Student: The target is a predicted SnoaL-like aldol condensation-catalyzing enzyme from Glycomyces: MTTDKKQIIRTALAELFGSGGTDALEPYLKDDFTDRGPGIVASGKDEWLEAVRRIPAADMKIEIRLLLEDGDHVTMLSRRWLPWAGHWIAAADVWRFEGDRIAEHVEVFQPIPEDAAAPVPHSLMP

The starting design is a 67-residue minibinder: MTKEEKIIKFALVMGGPIYMGYPDDSDEKLLEKAVKFELKYDPEAKDPKEVKRILKKAVKILRKRNS

Predicted structure:
Amino acid sequence: MTTDKKQIIRTALAELFGSGGTDALEPYLKDDFTDRGPGIVASGKDEWLEAVRRIPAADMKIEIRLLLEDGDHVTMLSRRWLPWAGHWIAAADVWRFEGDRIAEHVEVFQPIPEDAAAPVPHSLMP
Amino acid sequence: MTKEEKIIKFALVMGGPIYMGYPDDSDEKLLEKAVKFELKYDPEAKDPKEVKRILKKAVKILRKRNS
């Protein structure tokens, strides 16, 4: 049976940025799941779930520009509206699967300058 | 863990709010964004003066990590 890794990610993001929930994602995270990003390091599924529940994702917007699967990895380029900051960020995310479970997530992002906040992002690369 | 430590840990774990303006913002502007976030979304962060005092520490830690 072939796991549709991109669909797992799409469903998880739709819930997260819709209601702020993580029910769709939680069963796919390994217990020792790690998250690495600027200023955030989570070691273990429970630590990450605690942290993400405090993100007001339902108030944010996400626009997925690219979602690619290659072997065990899913890579996403997106932009996100941050209401508390009053601007967009460009974000790149990589999820690494082990079997049908997510073992690792890495994220980098860069604020999009106001003069580049037109409908087409000024740069998709940090 | 104290209330202060919880606020700092949350701000650093959720580095997104602090990092949003880090390359482009002064410390004062980054602090303003962080205080706005905490007052709106963190149910344990109700006193603006205390939140600002605590978040100044978080911004300093963040800048040290990125220096």
């Amino acid at each position: 049976m072939t796991t549709d890794k991109k669909q797992i990610i799409r469903t998880a993001l739709a819930e997260l940025f819709g209601s702020g929930g993580t029910d769709a994602l939680e069963p796919y995270l390994k217990d020792d799941f790690t998250d690495r990003g600027p200023g955030i390091v989570a070691s273990g599924k429970d630590e990450w779930l605690e942290a993400v529940r405090r993100i007001p994702a339902a108030d944010m917007k996400i626009e997925i520009r690219l979602l690619l699967e290659d072997g065990d990895h899913v890579t996403m380029l997106s932009r996100r509206w941050l209401p508390w900051a009053g601007h967009w960020i460009a974000a790149a995310d990589v999820w690494r699967f082990e079997g049908d479970r997510i073992a690792e997530h890495v994220e980098v992002f860069q604020p999009i300058p106001e003069d580049a906040a037109a409908p087409v992002p000024h740069s998709l690369m940090p | 863990m104290t209330k202060e430590e919880k606020i700092i840990k949350f701000a650093l774990v959720m580095g997104g709010p602090i990092y949003m303006g880090y390359p482009d913002d002064s410390d004062e502007k980054l602090l303003e964004k962080a205080v706005k976030f905490e007052l709106k979304y963190d149910p344990e962060a109700k006193d603006p003066k205390e939140v600002k005092r605590i978040l100044k520490k978080a911004v300093k830690i963040l800048r040290k990590r990125n220096s």

How does it sit on the target?

Tutor: The prediction cannot place it reliably. All structures and outcomes here are computed, with designs judged at the interface, and none is measured.

Student: Suppose we mutate the binder's first helix: M to S at position 14, G to A at 15 and P to M at 17. None has an established contact.

Tutor: This design ranks far higher and becomes the incumbent, our best so far. M17 rests against target G39, I55 and W84, and its backbone hydrogen-bonds to W84, while S14 and A15 find no consistent partner. Methionine may supply a hydrophobic anchor, and replacing proline and glycine may steady the helix, but the three mutations share the credit.

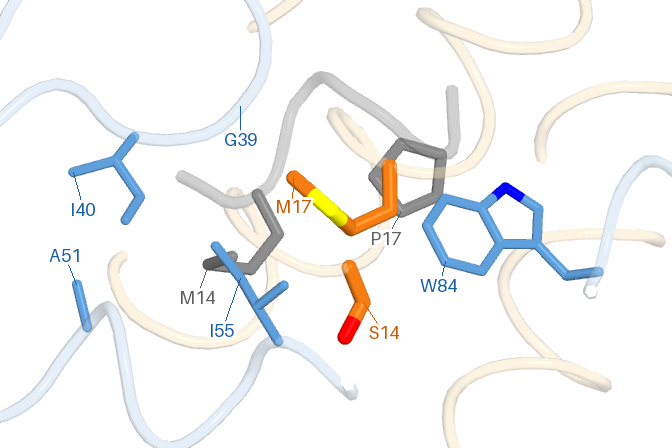
P to M at 17 and M to S at 14 near target G39, I55 and W84, with old side chains gray, new ones orange and target residues blue. These views use one predicted model apiece and draw its polar contacts as dashes; a bond that most other predictions lack is treated as absent in the text.

Student: Next come F to W at position 10, G to A at 16 and M to Q at 20. F10 lies against target E50 and R54, G16 grazes target P38 and G39, and M20 meets target P38, I89 and F109.

Tutor: It ranks far lower. W10 and Q20 keep the same partners, and A16 leans on target G39, so the contacts explain little. Polar glutamine may suit its hydrophobic surroundings poorly.

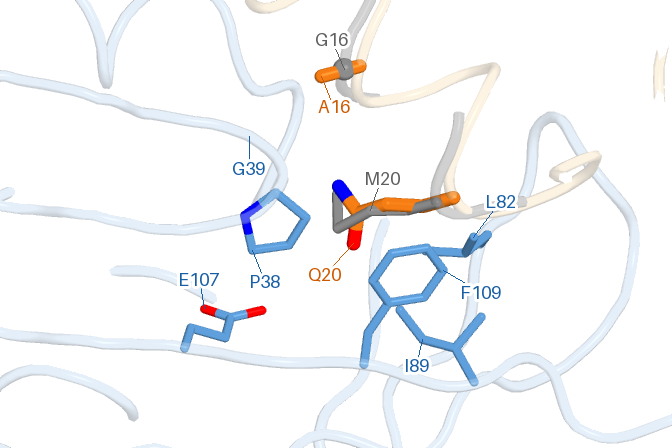
M to Q at 20 and G to A at 16, with target P38, G39, I89 and F109.

Student: What about P to I at position 23? That loop proline sits against target F109 and P111.

Tutor: The design falls far below the incumbent and loses its reliable placement. Isoleucine is also hydrophobic, so proline's ring shape or backbone restraint probably matters.

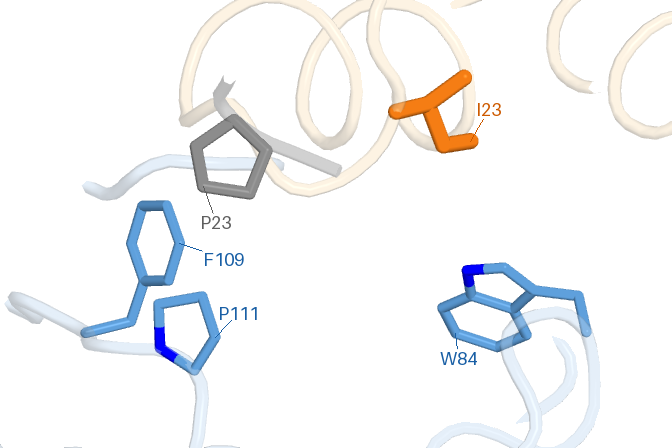
P to I at 23, overlaid on the earlier pose beside target F109 and P111.

Student: Take F to Y at position 10, P to G at 23 and R to K at 65. F10 contacts target E50 and R54, P23 target F109 and P111, and R65, in the third helix, target V41.

Tutor: Together they rank far lower, and the pose becomes uncertain. Flexible glycine could loosen the loop, though the other mutations may contribute.

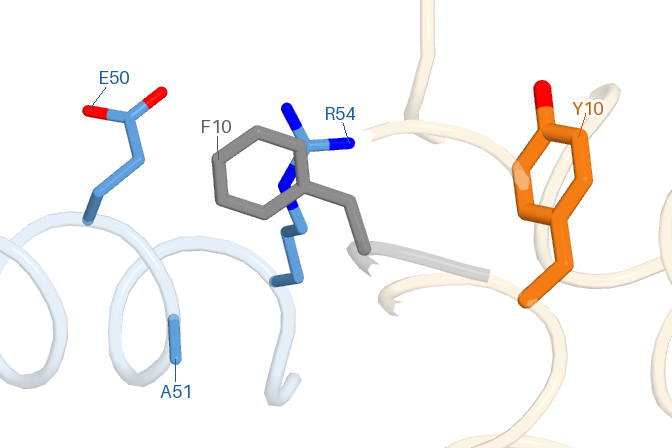
F to Y at 10, overlaid on the earlier pose near target E50, A51 and R54.

Student: And I to K at position 18, where isoleucine touches target W84?

Tutor: That ranks far lower, with no dependable pose. A charged, flexible side chain is probably a poor substitute for a compact hydrophobic one against this tryptophan.

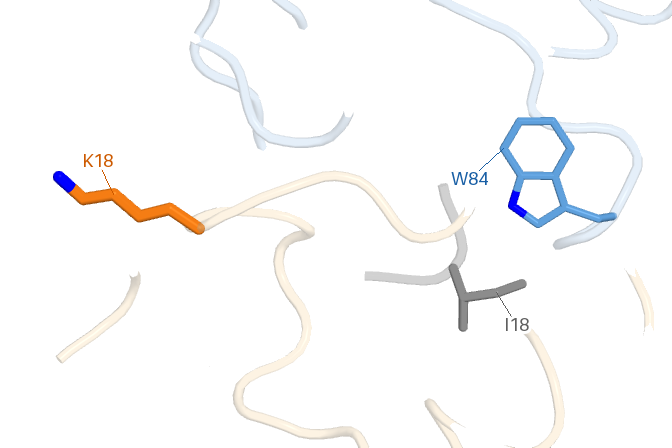
I to K at 18, overlaid on the earlier pose beside target W84.

Student: Consider F to M at position 10, M to L at 20 and F to Y at 37. F10 adjoins target E50 and R54, M20 target P38, I89 and F109, and second-helix F37 target P56 and W84.

Tutor: This one ranks lower. M10 touches target E50 and A51 and makes a backbone hydrogen bond with R54. L20 and Y37 keep their partners, and Y37 adds a hydrogen bond to target R54's backbone. However, binder V13 loses target I55, so the new bonds may come with a poorer fit nearby.

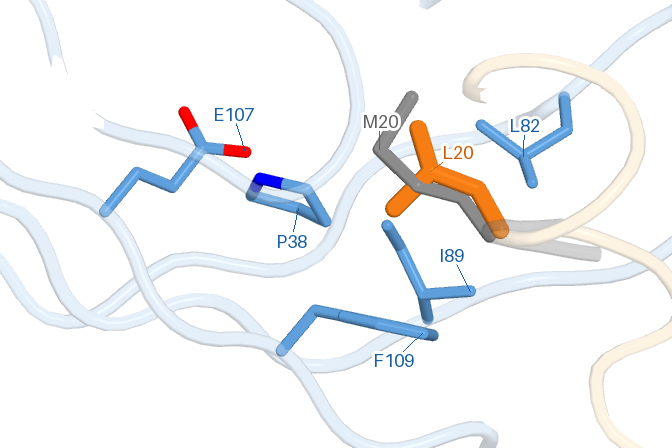
M to L at 20, with target P38, I89 and F109.

Student: How does P to L at position 23 fare, again at the contact with target F109 and P111?

Tutor: It ranks far lower and cannot be placed with confidence. Like the isoleucine result, this suggests hydrophobicity alone cannot replace proline.

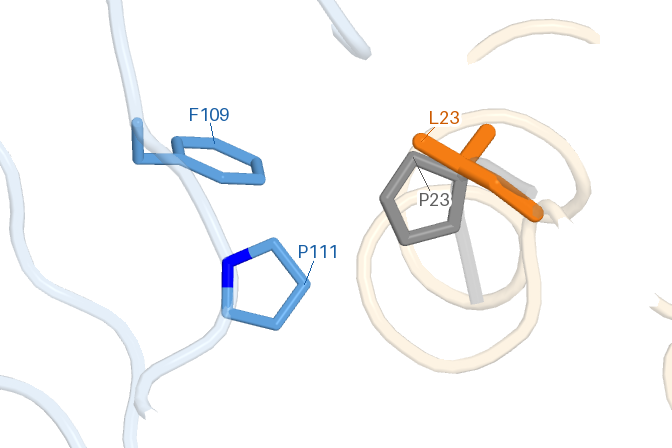
P to L at 23, with target F109 and P111.

Student: What of F to L at position 10 alone, where the ring meets target E50 and R54?

Tutor: It ranks higher and is the new incumbent. L10 keeps both partners and adds target A51, although binder M17 loses target G39. Smaller, branched leucine may nestle better between alanine and the carbon stems of those charged residues. Methionine also reaches A51, but its accompanying mutations prevent a clean comparison.

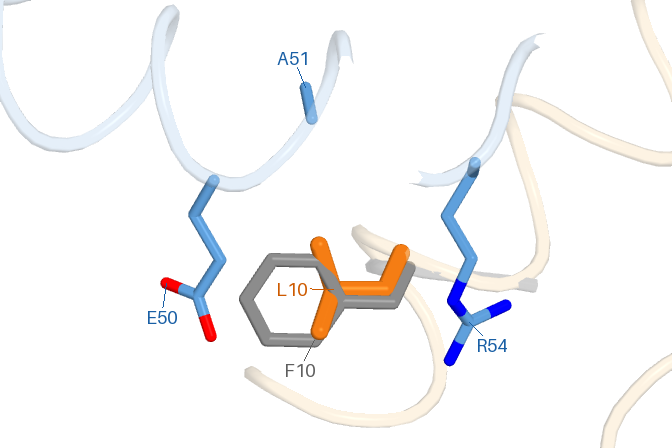
F to L at 10, with target E50, A51 and R54.

Student: Now take K to M at position 6, M to R at 17, G to N at 21 and E to N at 38. K6 and E38 form salt bridges with target E50 and R54, respectively. M17 engages target I55 and W84, and G21's backbone hydrogen-bonds to target H87.

Tutor: The design ranks far lower, and its position is unresolved. It removes two charge pairs and puts a charge at a hydrophobic contact, any of which could be responsible.

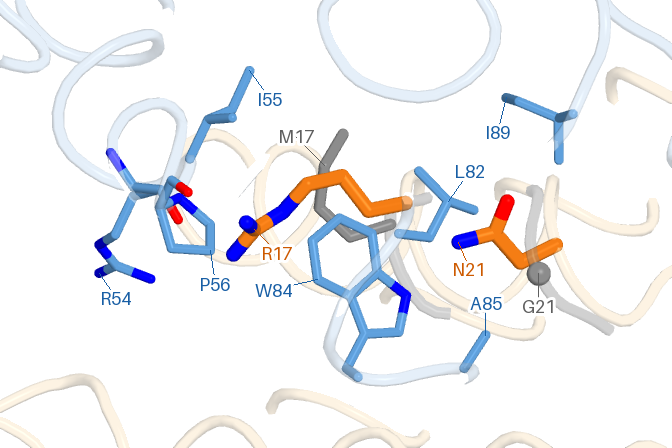
M to R at 17 and G to N at 21, overlaid on the earlier pose near target I55, W84 and A85.

Student: How about L to K at position 10, G to F at 16 and E to Q at 38? L10 contacts target E50, A51 and R54, G16 skims target P38 and G39, and E38 pairs with target R54.

Tutor: They rank far lower, leaving no trustworthy pose. Phenylalanine may crowd the target loop, lysine may be repelled by target R54, and glutamine cannot form the salt bridge.

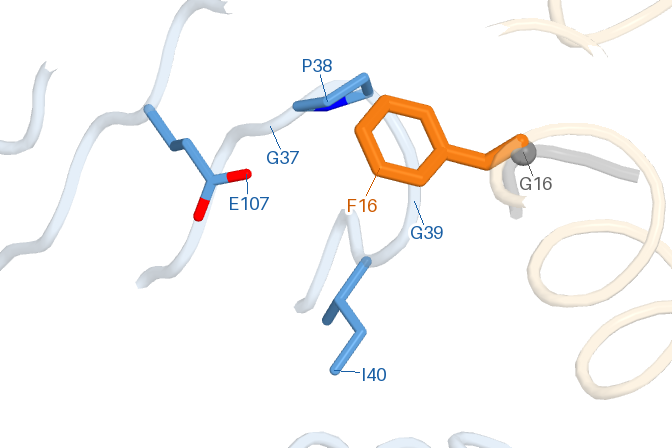
G to F at 16, overlaid on the earlier pose beside target P38, G39 and I40.

Student: Another design has K to H at position 6, K to Y at 9, L to W at 10 and Y to G at 19. The lysines form salt bridges with target E50 and E47, respectively. L10 meets target E50, A51 and R54, and Y19 target P38 and F109.

Tutor: Its rank is far lower, and the placement is unclear. Lost positive charges, extra bulk at 10 and a missing ring at 19 are all plausible causes.

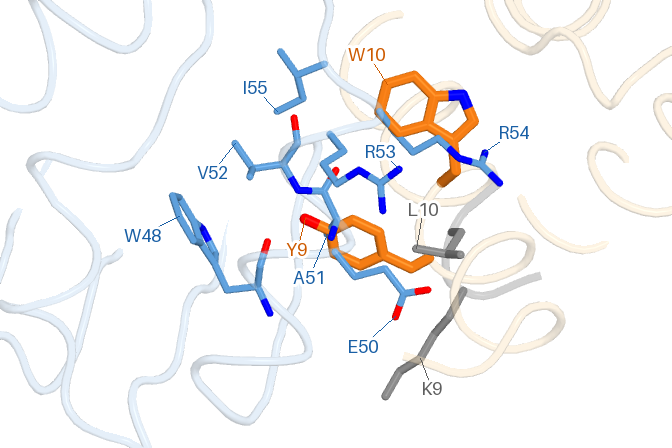
L to W at 10 and K to Y at 9, overlaid on the earlier pose near target E50, A51 and R54.

Student: Then take L to E at position 10, M to Y at 17, Y to I at 19 and E to Y at 38. On the target, L10 touches E50, A51 and R54, M17 touches I55 and W84, Y19 touches P38 and F109, and E38 pairs with R54.

Tutor: This ranks far lower, without a credible pose. Glutamate may be repelled by target E50, but with four contacts altered, no single mutation can be blamed.

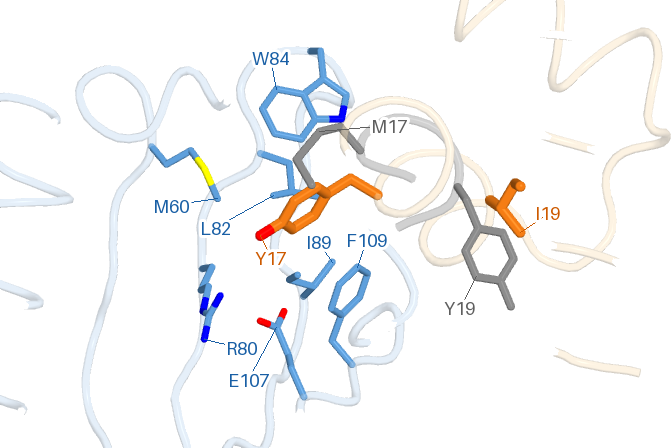
M to Y at 17 and Y to I at 19, with target L82, W84, I89 and F109.

Student: What does Y to F at position 22 do? This loop residue lies against target A85.

Tutor: The ranking is about level, so the incumbent stays. F22 keeps that contact, suggesting the hydroxyl contributes little.

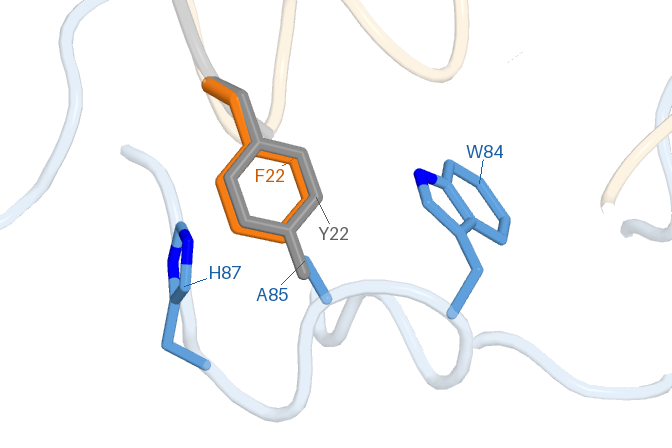
Y to F at 22, with target W84, A85 and H87.

Student: And E to Y at position 38 by itself, at the salt bridge with target R54?

Tutor: It ranks far lower, and the predicted pose is no longer secure. The charge pair likely matters, though tyrosine's bulk could also interfere.

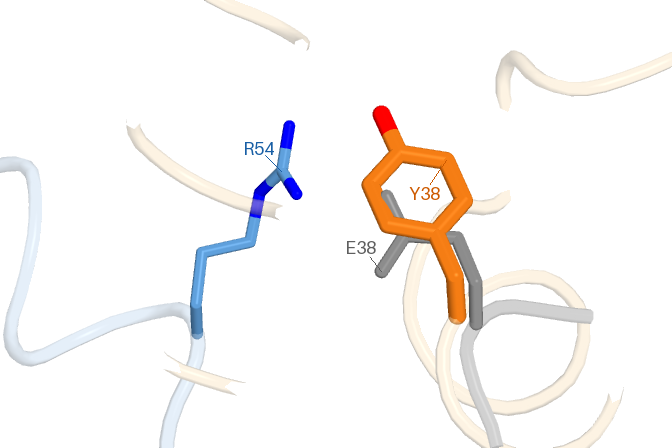
E to Y at 38, overlaid on the earlier pose beside target R54.

Student: Consider I to L at position 7, L to T at 12, Y to F at 22 and E to D at 44. I7 and E44 have no regular target partner, L12 brushes target G39, and Y22 meets target A85.

Tutor: This design ranks higher and takes over as incumbent. T12 and F22 keep the same contacts, and L7 and D44 gain none, so the contacts do not explain the improvement. The mutation at 22 is neutral alone, which points to the others or to the combination.

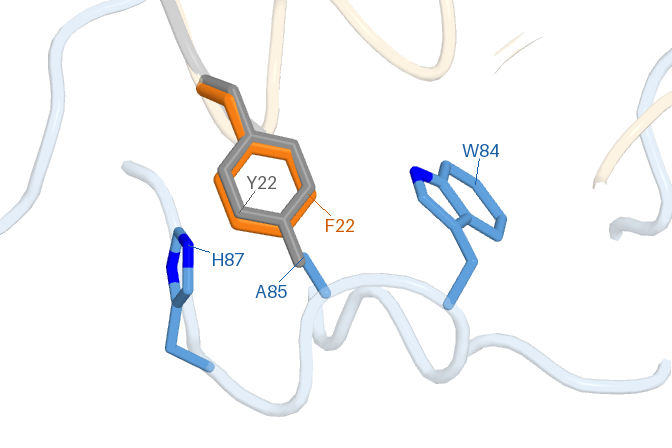
Y to F at 22, beside target W84, A85 and H87.

Student: What about Y to F at position 19, M to F at 20, G to D at 21 and F to L at 22? On the target, Y19 and M20 share P38 and F109, M20 also reaches I89, G21's backbone bonds to H87, and F22 touches A85.

Tutor: It ranks far lower. F19 loses consistent contact, F20 keeps only target P38, D21 hydrogen-bonds to target H87, and L22 merely grazes that histidine. Binder M17 also loses its hydrogen bond to target W84, and binder P23 leaves target F109 and P111. The whole segment seems to be displaced.

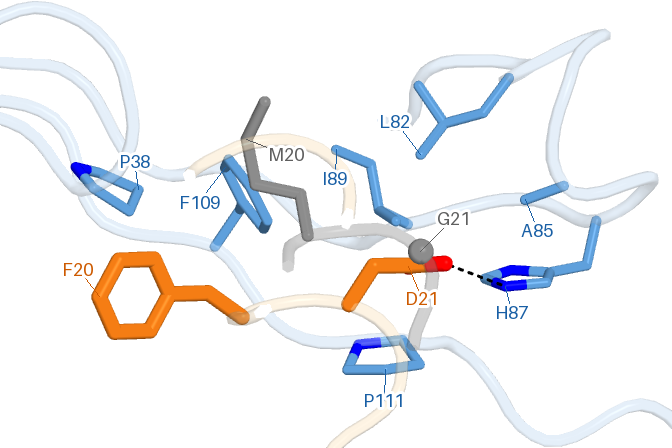
M to F at 20 and G to D at 21, with target P38, H87, I89 and F109.

Student: Which design is best overall?

Tutor: The incumbent, which ranks far higher than the start and has a confidently predicted interface. It carries L7, L10, T12, S14, A15, M17, F22 and D44: MTKEEKLIKLATVSAGMIYMGFPDDSDEKLLEKAVKFELKYDPDAKDPKEVKRILKKAVKILRKRNS

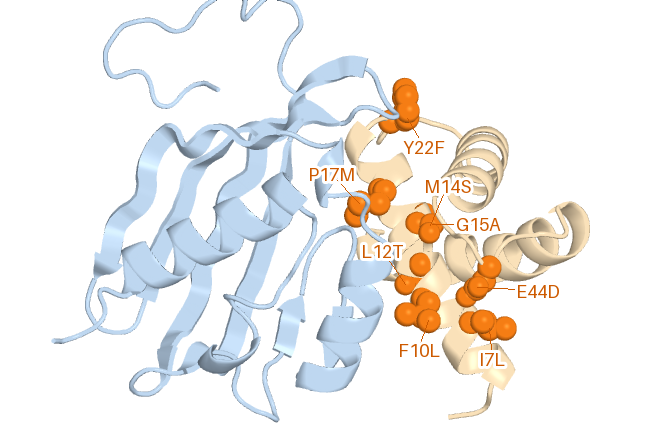
The final complex, with the target pale blue, the binder pale orange and side chains that differ from the start as orange spheres.

Student: So what does this target want from a binder?

Tutor: The predictions favor a hydrophobic first-helix face: leucine at 10 by target A51, valine at 13 by target I40 and I55, and methionine at 17 and isoleucine at 18 against target W84. Binder F37 meets that tryptophan too. Tyrosine at 19, methionine at 20 and proline at 23 gather around target F109, with glycine at 21 by target H87 and either tyrosine or phenylalanine at 22.

Complementary charges complete the modelled interface: binder K6 and K9 pair with target E50 and E47, and binder E38 and D42 with target R54.

Single mutations argue against replacing P23 with a branched side chain, putting lysine at 18 or trading E38 for tyrosine. Less certainly, because those mutations come in groups, the predictions disfavor large rings or charges at 10, bulk at 16 and reshaping positions 19 to 22 together.